Mutating a minibinder against a TfoX domain protein

The target is a TfoX N-terminal domain-containing protein.

Target sequence: MPARDDVPHVDLLDRIAADFADDPEVATGTMFRSPGLRVGGKIFAFLGFEGELIAKLPRERTEELVASGVARRVVMGKRTMREWIEFPPRPDRDATLALWRDIAREAHRYVDELRRAG

Starting binder sequence: MSLDDLAFRGLDHVADQAYRSGWDRLVAGLPAIEVSDDSASYVFRLLDGSTLRITFTREELERFVAAP

A model of the two together, with the target as the first chain:
Amino acid sequence: MPARDDVPHVDLLDRIAADFADDPEVATGTMFRSPGLRVGGKIFAFLGFEGELIAKLPRERTEELVASGVARRVVMGKRTMREWIEFPPRPDRDATLALWRDIAREAHRYVDELRRAG
Amino acid sequence: MSLDDLAFRGLDHVADQAYRSGWDRLVAGLPAIEVSDDSASYVFRLLDGSTLRITFTREELERFVAAP
């Protein structure tokens, strides 16, 4: 079953992907069947099946975003992820896009720095 | 690096392997990550309802994390 048909807000992810059109290191791809964005082959953001954006950010930043109520932690089994964090959509589509666009840029910068440093 | 850290970093490698090898399309969602003394397992539920367990040793995870 194609994930793009089953995942909410693929249109928003596609809009965000366009922000990186001039960056040859950025490509679309999947994260365990879900649509996502990669920089240098490393995933930095993808869609959750419940209509959230999931992004990789530094731990301190994820703590801030959870404390503010903007984001929620990602859990994989009994393990809470340190740097993967999820952002539910806002009630307004334009507000959702604005938030997710900003988050995706942060995540891109972080993951791009990690892959270059390491 | 702790095995927990290796397991979290190794998630990207597992996702990439799944995507390139084509079995990415078979999974129902994100895995459960299980860490033991010297290994980490990624436990996937598949769309057909079965379970796939992929286990890597510390040494294998170290190799994956170091690779470009």

Every structure and every shift in binding described here is computed, and none has been checked by experiment.

Problem 1. The binder's F44, on its second strand, rests against target F32. Is predicted binding lower or higher after F44M?

Solution. Much lower, and the mutant cannot be placed reliably on the target. A flexible methionine is probably a poor substitute for the aromatic ring. The starting design remains the parent, the best design so far, on which the next round builds.

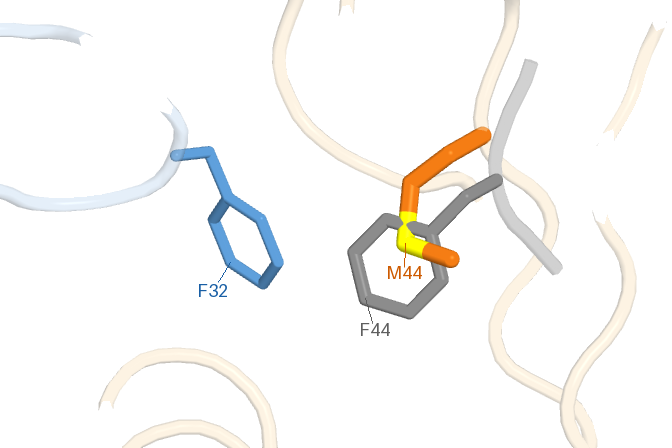
F44M beside target F32, with the old side chain in gray, the new one in orange and the target in blue. In every panel, a dashed line is a polar contact in that particular model; only those that persist from model to model count as bonds in the text.

Problem 2. D16, on the binder's first helix, forms a salt bridge with target R38. What does D16Y do to affinity?

Solution. It lowers the predicted affinity, so the parent stays. No dependable binding arrangement emerges, plausibly because tyrosine adds bulk while removing the negative charge that complements the arginine.

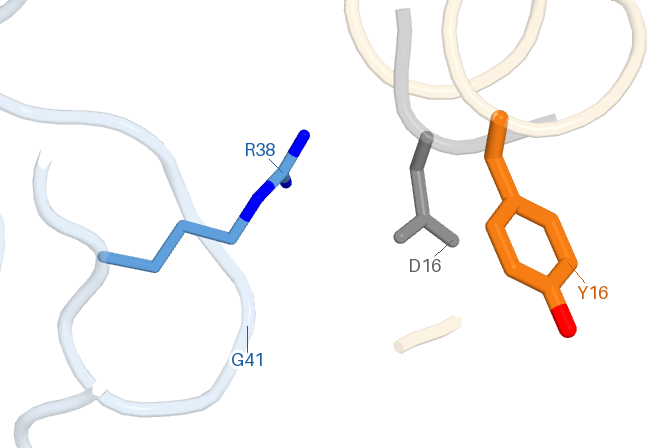
D16Y with target R38 and G41.

Problem 3. P31, in a binder loop, nestles against target F32 and M76. How does P31V compare with the parent?

Solution. It is predicted to fall far short and is dropped. Its position on the target becomes uncertain. Valine is also nonpolar, so the missing ingredient may be proline's ring, which constrains the backbone and could shape the loop for these partners.

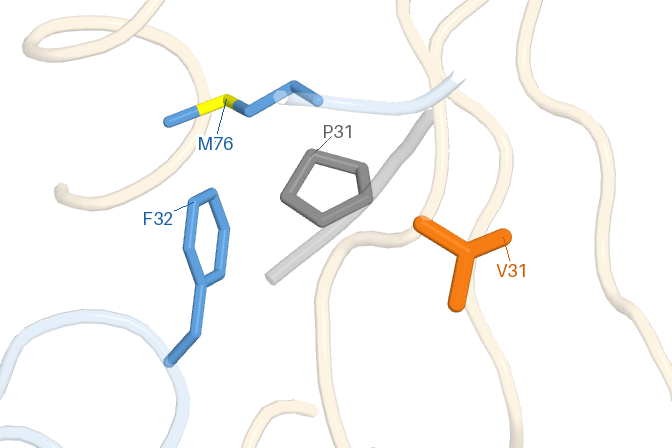
P31V laid onto the parent's pose, with target F32 and M76.

Problem 4. E60, on the binder's second helix, has no lasting contact with the target. Does E60A leave binding intact?

Solution. Yes, and predicted binding improves, so E60A joins the parent. The alanine makes no lasting contact either, though binder Y19 now leans on target R38. The contacts at position 60 do not explain the gain.

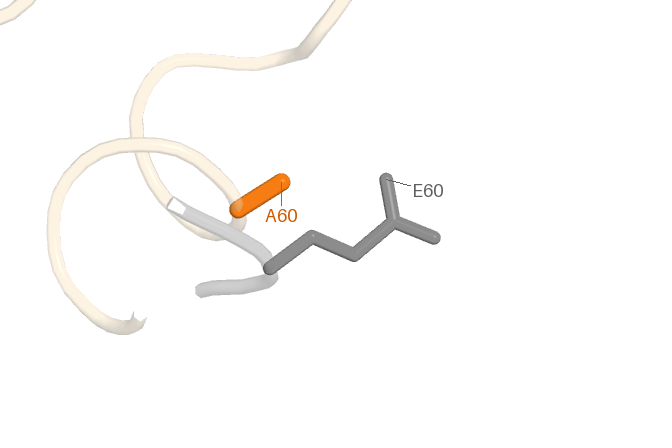
E60A, with no target residue near enough to draw.

Problem 5. Binder F44 still lies against target F32. True or false: F44A makes this a weaker binder?

Solution. True, it is predicted to be weaker, and F44 stays. Alanine does not keep hold of the target. Binder W23 comes to touch target F32, but binder V14 and A18 lose that contact, and binder A28 loses its backbone hydrogen bond to target R33. With methionine also faring badly, the ring at 44 may help organize this whole patch.

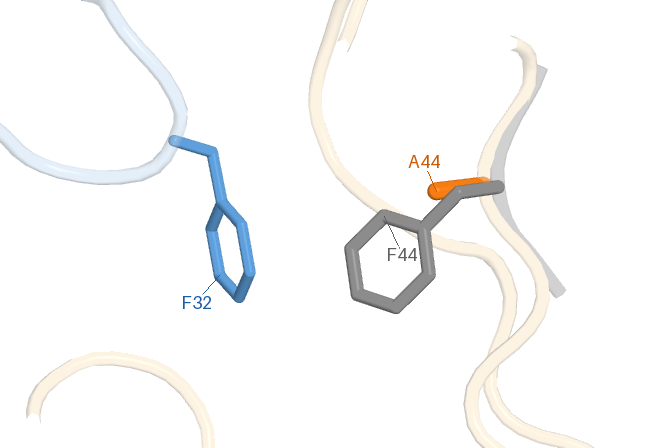
F44A beside target F32.

Problem 6. V14, on the binder's first helix, also touches target F32. Would V14Y make binding worse or better?

Solution. Far worse in the prediction, so the parent is kept. The mutant has no convincing bound arrangement. Tyrosine is probably too large for a spot where several binder side chains crowd around the same target ring.

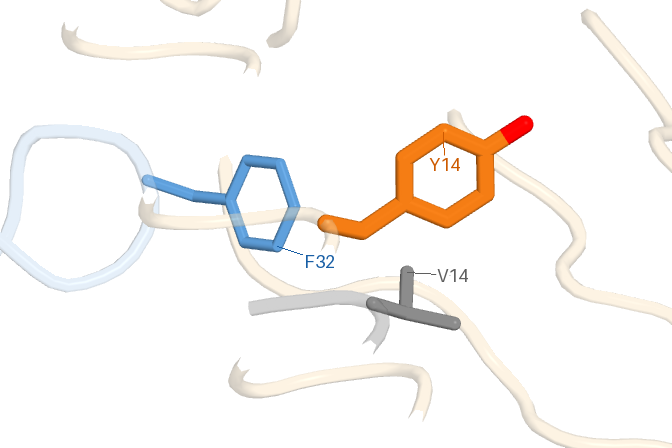
V14Y beside target F32.

Problem 7. F8, on the binder's first helix, lies across target R79, T80, M81 and R82. Is binding lower or higher after F8E?

Solution. Higher, as computed, and F8E is carried forward. The glutamate fits against target M81, R82 and W84 and hydrogen bonds to the backbone of R82 and E83. Binder D4 gains packing with target R79, and binder D5 a salt bridge with target R59. Against that, binder R9 approaches the like-charged target K56, and binder D24 loses a backbone hydrogen bond with target R33. A likely reason for the gain is that a carboxylate can accept hydrogen bonds from backbone amides, which a phenyl ring serves poorly.

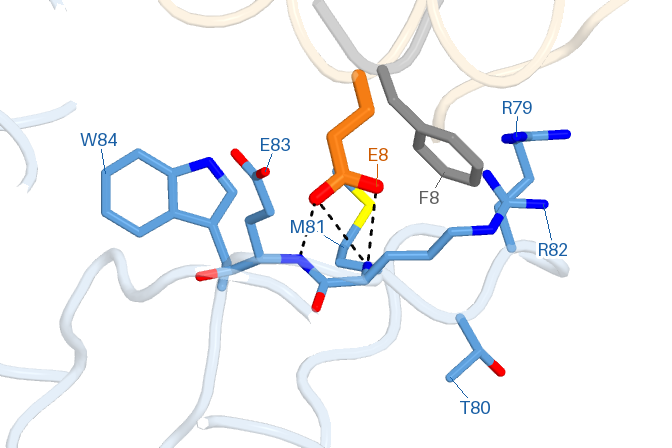
F8E with target residues R79 through W84.

Problem 8. D5, on the binder's first helix, now forms salt bridges with target R59 and R82. What does D5A do to affinity?

Solution. Nothing meaningful: predicted affinity holds steady, and the parent is unchanged. Alanine only grazes R82. The salt bridges seem to add little overall, as is common when water competes for charged groups.

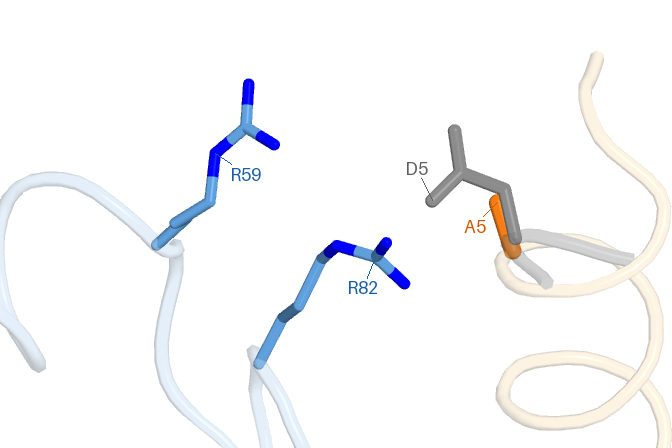
D5A with target R59 and R82.

Problem 9. Next door, binder D4 lies against target R79 and forms a salt bridge with it. How does D4N compare with the parent?

Solution. It probably matches the parent in modelled binding and is not adopted. Asparagine keeps the packing and hydrogen bonds to R79, suggesting that a neutral polar partner is enough.

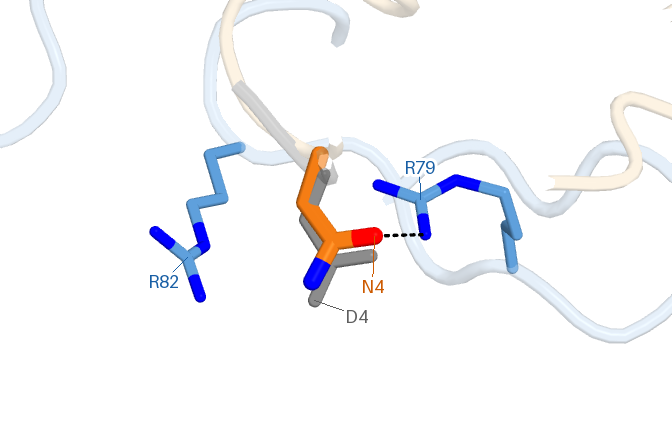
D4N with target R79 and R82.

Problem 10. P68, at the binder's C-terminus, has no consistent target contact. Does P68N leave binding intact?

Solution. Yes, and it is expected to strengthen it, so P68N enters the parent. N68 makes a backbone hydrogen bond to target K42 and touches target G118. Removing proline may free the chain end to reach them.

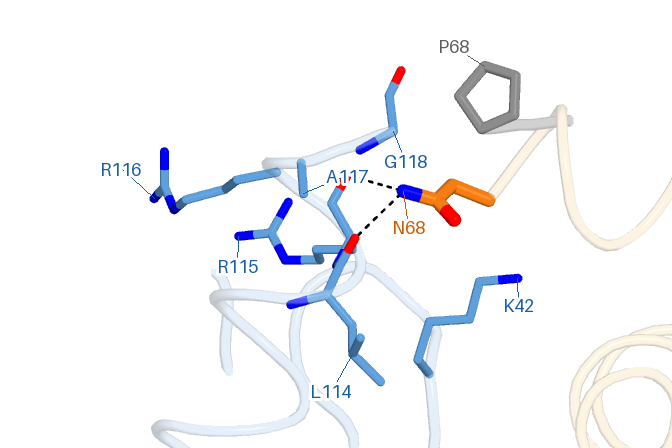
P68N with target K42 and L114 through G118.

Problem 11. R20, on the binder's first helix, has no regular partner on the target. True or false: R20Q weakens binding?

Solution. False; predicted binding barely shifts, and the parent stands. Glutamine finds no partner either. Elsewhere, gains including a salt bridge from binder D16 to target K42 may offset the loss of the parent's bridge from binder R9 to target E83.

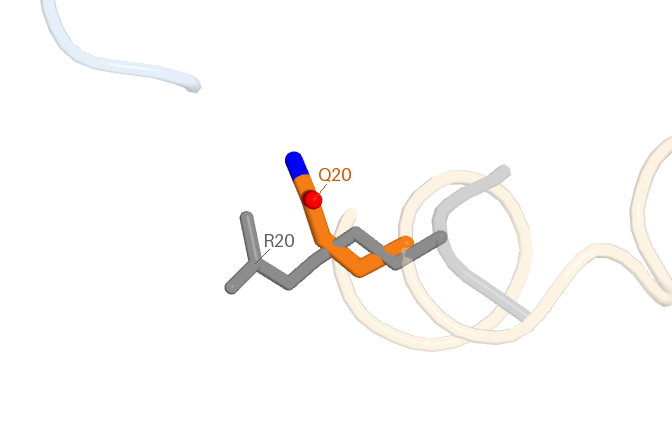
R20Q, with no target residue near enough to draw.

Problem 12. This round returns to binder D5, paired with target R59 and R82. Would D5L make binding worse or better?

Solution. Worse, by prediction, so D5 stays. Leucine merely brushes target R82 and E83. Binder E8 gains a hydrogen bond to the backbone of target W84 but presses close to the like-charged E83, while binder D4 and L11 lose packing with target R79 and W84, respectively. Since alanine is tolerated, leucine's nonpolar bulk is a likelier culprit than the missing salt bridges.

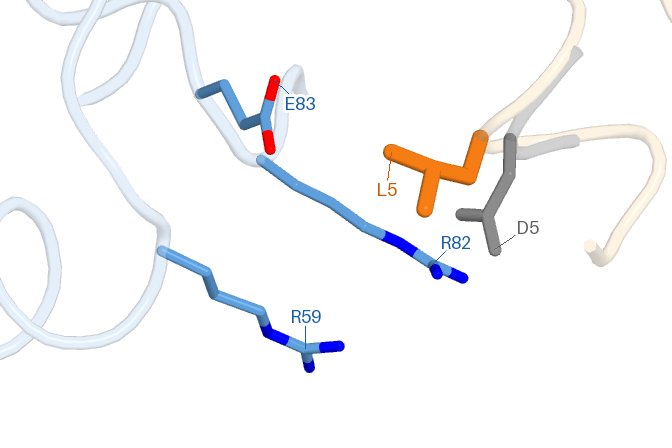
D5L with target R59, R82 and E83.

Problem 13. Binder V14 sits against target F32. Is binding lower or higher after V14L?

Solution. Neither; it is computed to be essentially the same, and valine is retained. Leucine makes only glancing contact with target F32, which binder W23 now meets. Other contacts come and go: binder D12 gains a hydrogen bond to target W84, for instance, while binder E8 loses its packing there. The interface apparently adjusts to leucine in a way it cannot for tyrosine.

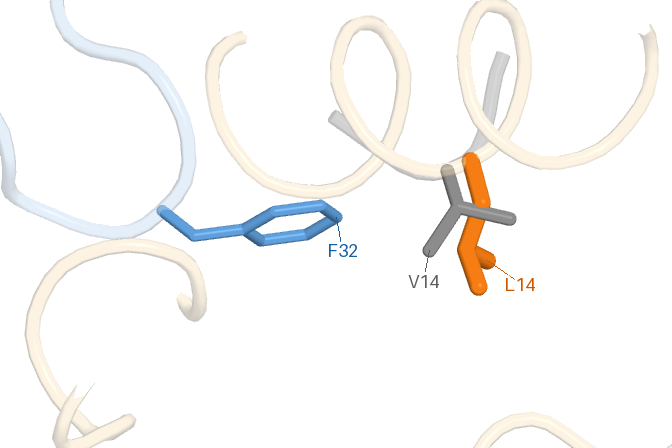
V14L beside target F32.

Problem 14. R25, in a binder loop, just grazes target R33. What does R25M do to affinity?

Solution. Predicted affinity holds steady, so the parent remains. Methionine settles against target R33, and binder D24 regains its backbone hydrogen bond to that residue. These extra contacts bring no evident benefit.

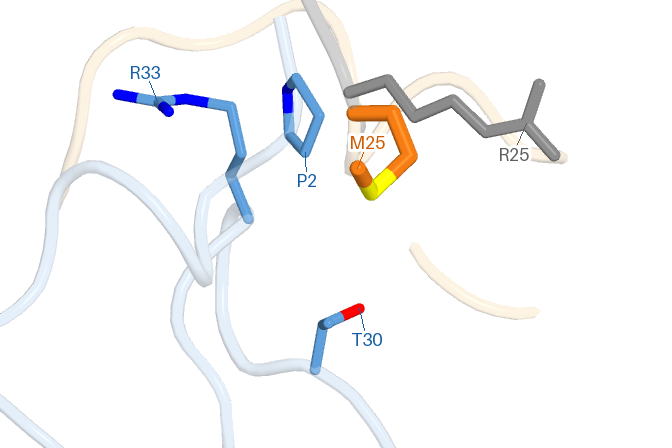
R25M with target P2, T30 and R33.

Problem 15. Binder E8 touches target M81, R82 and W84 and hydrogen bonds to the backbone of R82 and E83. How does E8M compare with the parent?

Solution. It is expected to underperform and is set aside. Methionine lies along target R79, M81 and R82 without those hydrogen bonds. Binder D12 gains a hydrogen bond to target W84, but binder D5, R9 and L11 lose their links to target R59, E83 and W84, respectively. Packing alone seems unable to replace the carboxylate.

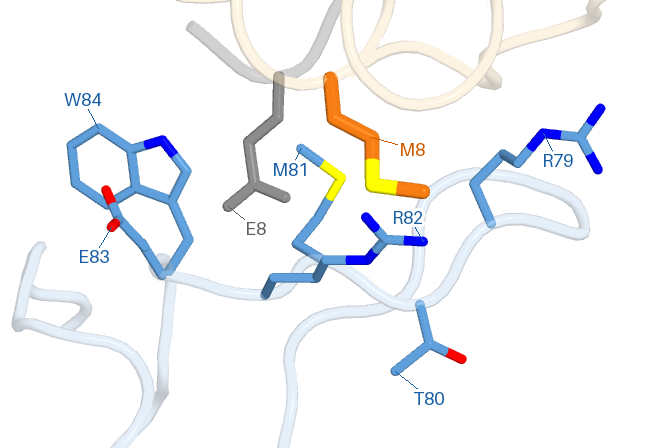
E8M with target residues R79 through W84.

Problem 16. Binder E8 still holds the backbone of target R82 and E83. Does E8F, restoring the starting residue, leave binding intact?

Solution. No, it severely impairs predicted binding, and E8 stays. The ring again covers target R79 through R82, without the backbone hydrogen bonds. Binder D5 and R9 lose their salt bridges to target R59 and E83, and binder D4 its packing with target R79. This supports the reading of round 7 that the site prefers a hydrogen bond acceptor.

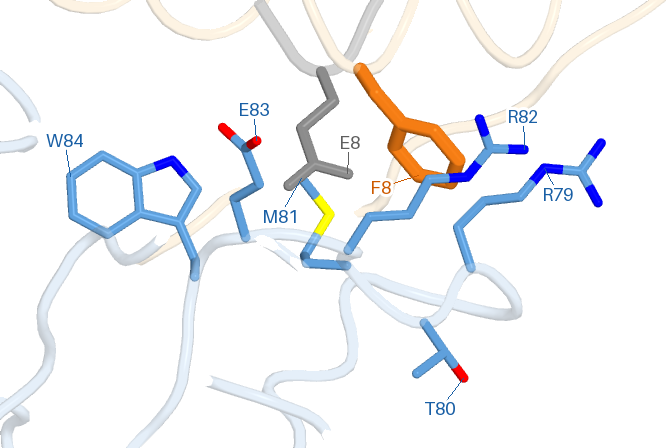
E8F with target residues R79 through W84.

The best design overall carries F8E, E60A and P68N. It is predicted to bind far better than the start, with a confidently modelled interface.

Final sequence: MSLDDLAERGLDHVADQAYRSGWDRLVAGLPAIEVSDDSASYVFRLLDGSTLRITFTREALERFVAAN

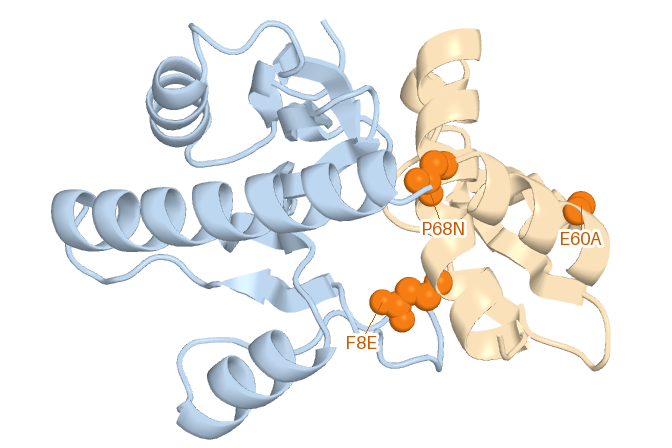
The whole final complex, with the target in pale blue, the binder in pale orange and the side chains changed by F8E, E60A and P68N as orange spheres.

The predictions favor a snug nonpolar cradle around target F32 and nearby M31 and M76. On the binder, that means an aromatic ring at 44, proline at 31 and an aliphatic residue such as valine or leucine at 14. Binder L11, A15, L30 and I33 also line this surface, though they go untested.

Around that core, the predictions favor polar partners: glutamate at binder position 8 for the backbone of target R82 and E83, aspartate at 16 for target R38, and asparagine at 68 near target K42. Alanine is preferred to glutamate at binder position 60 for reasons that remain unclear, while positions 4, 20 and 25 tolerate the substitutions tried. The binder changes to avoid are removing the rings at 31 or 44, tyrosine at 14 or 16, and large nonpolar side chains at 5 or 8.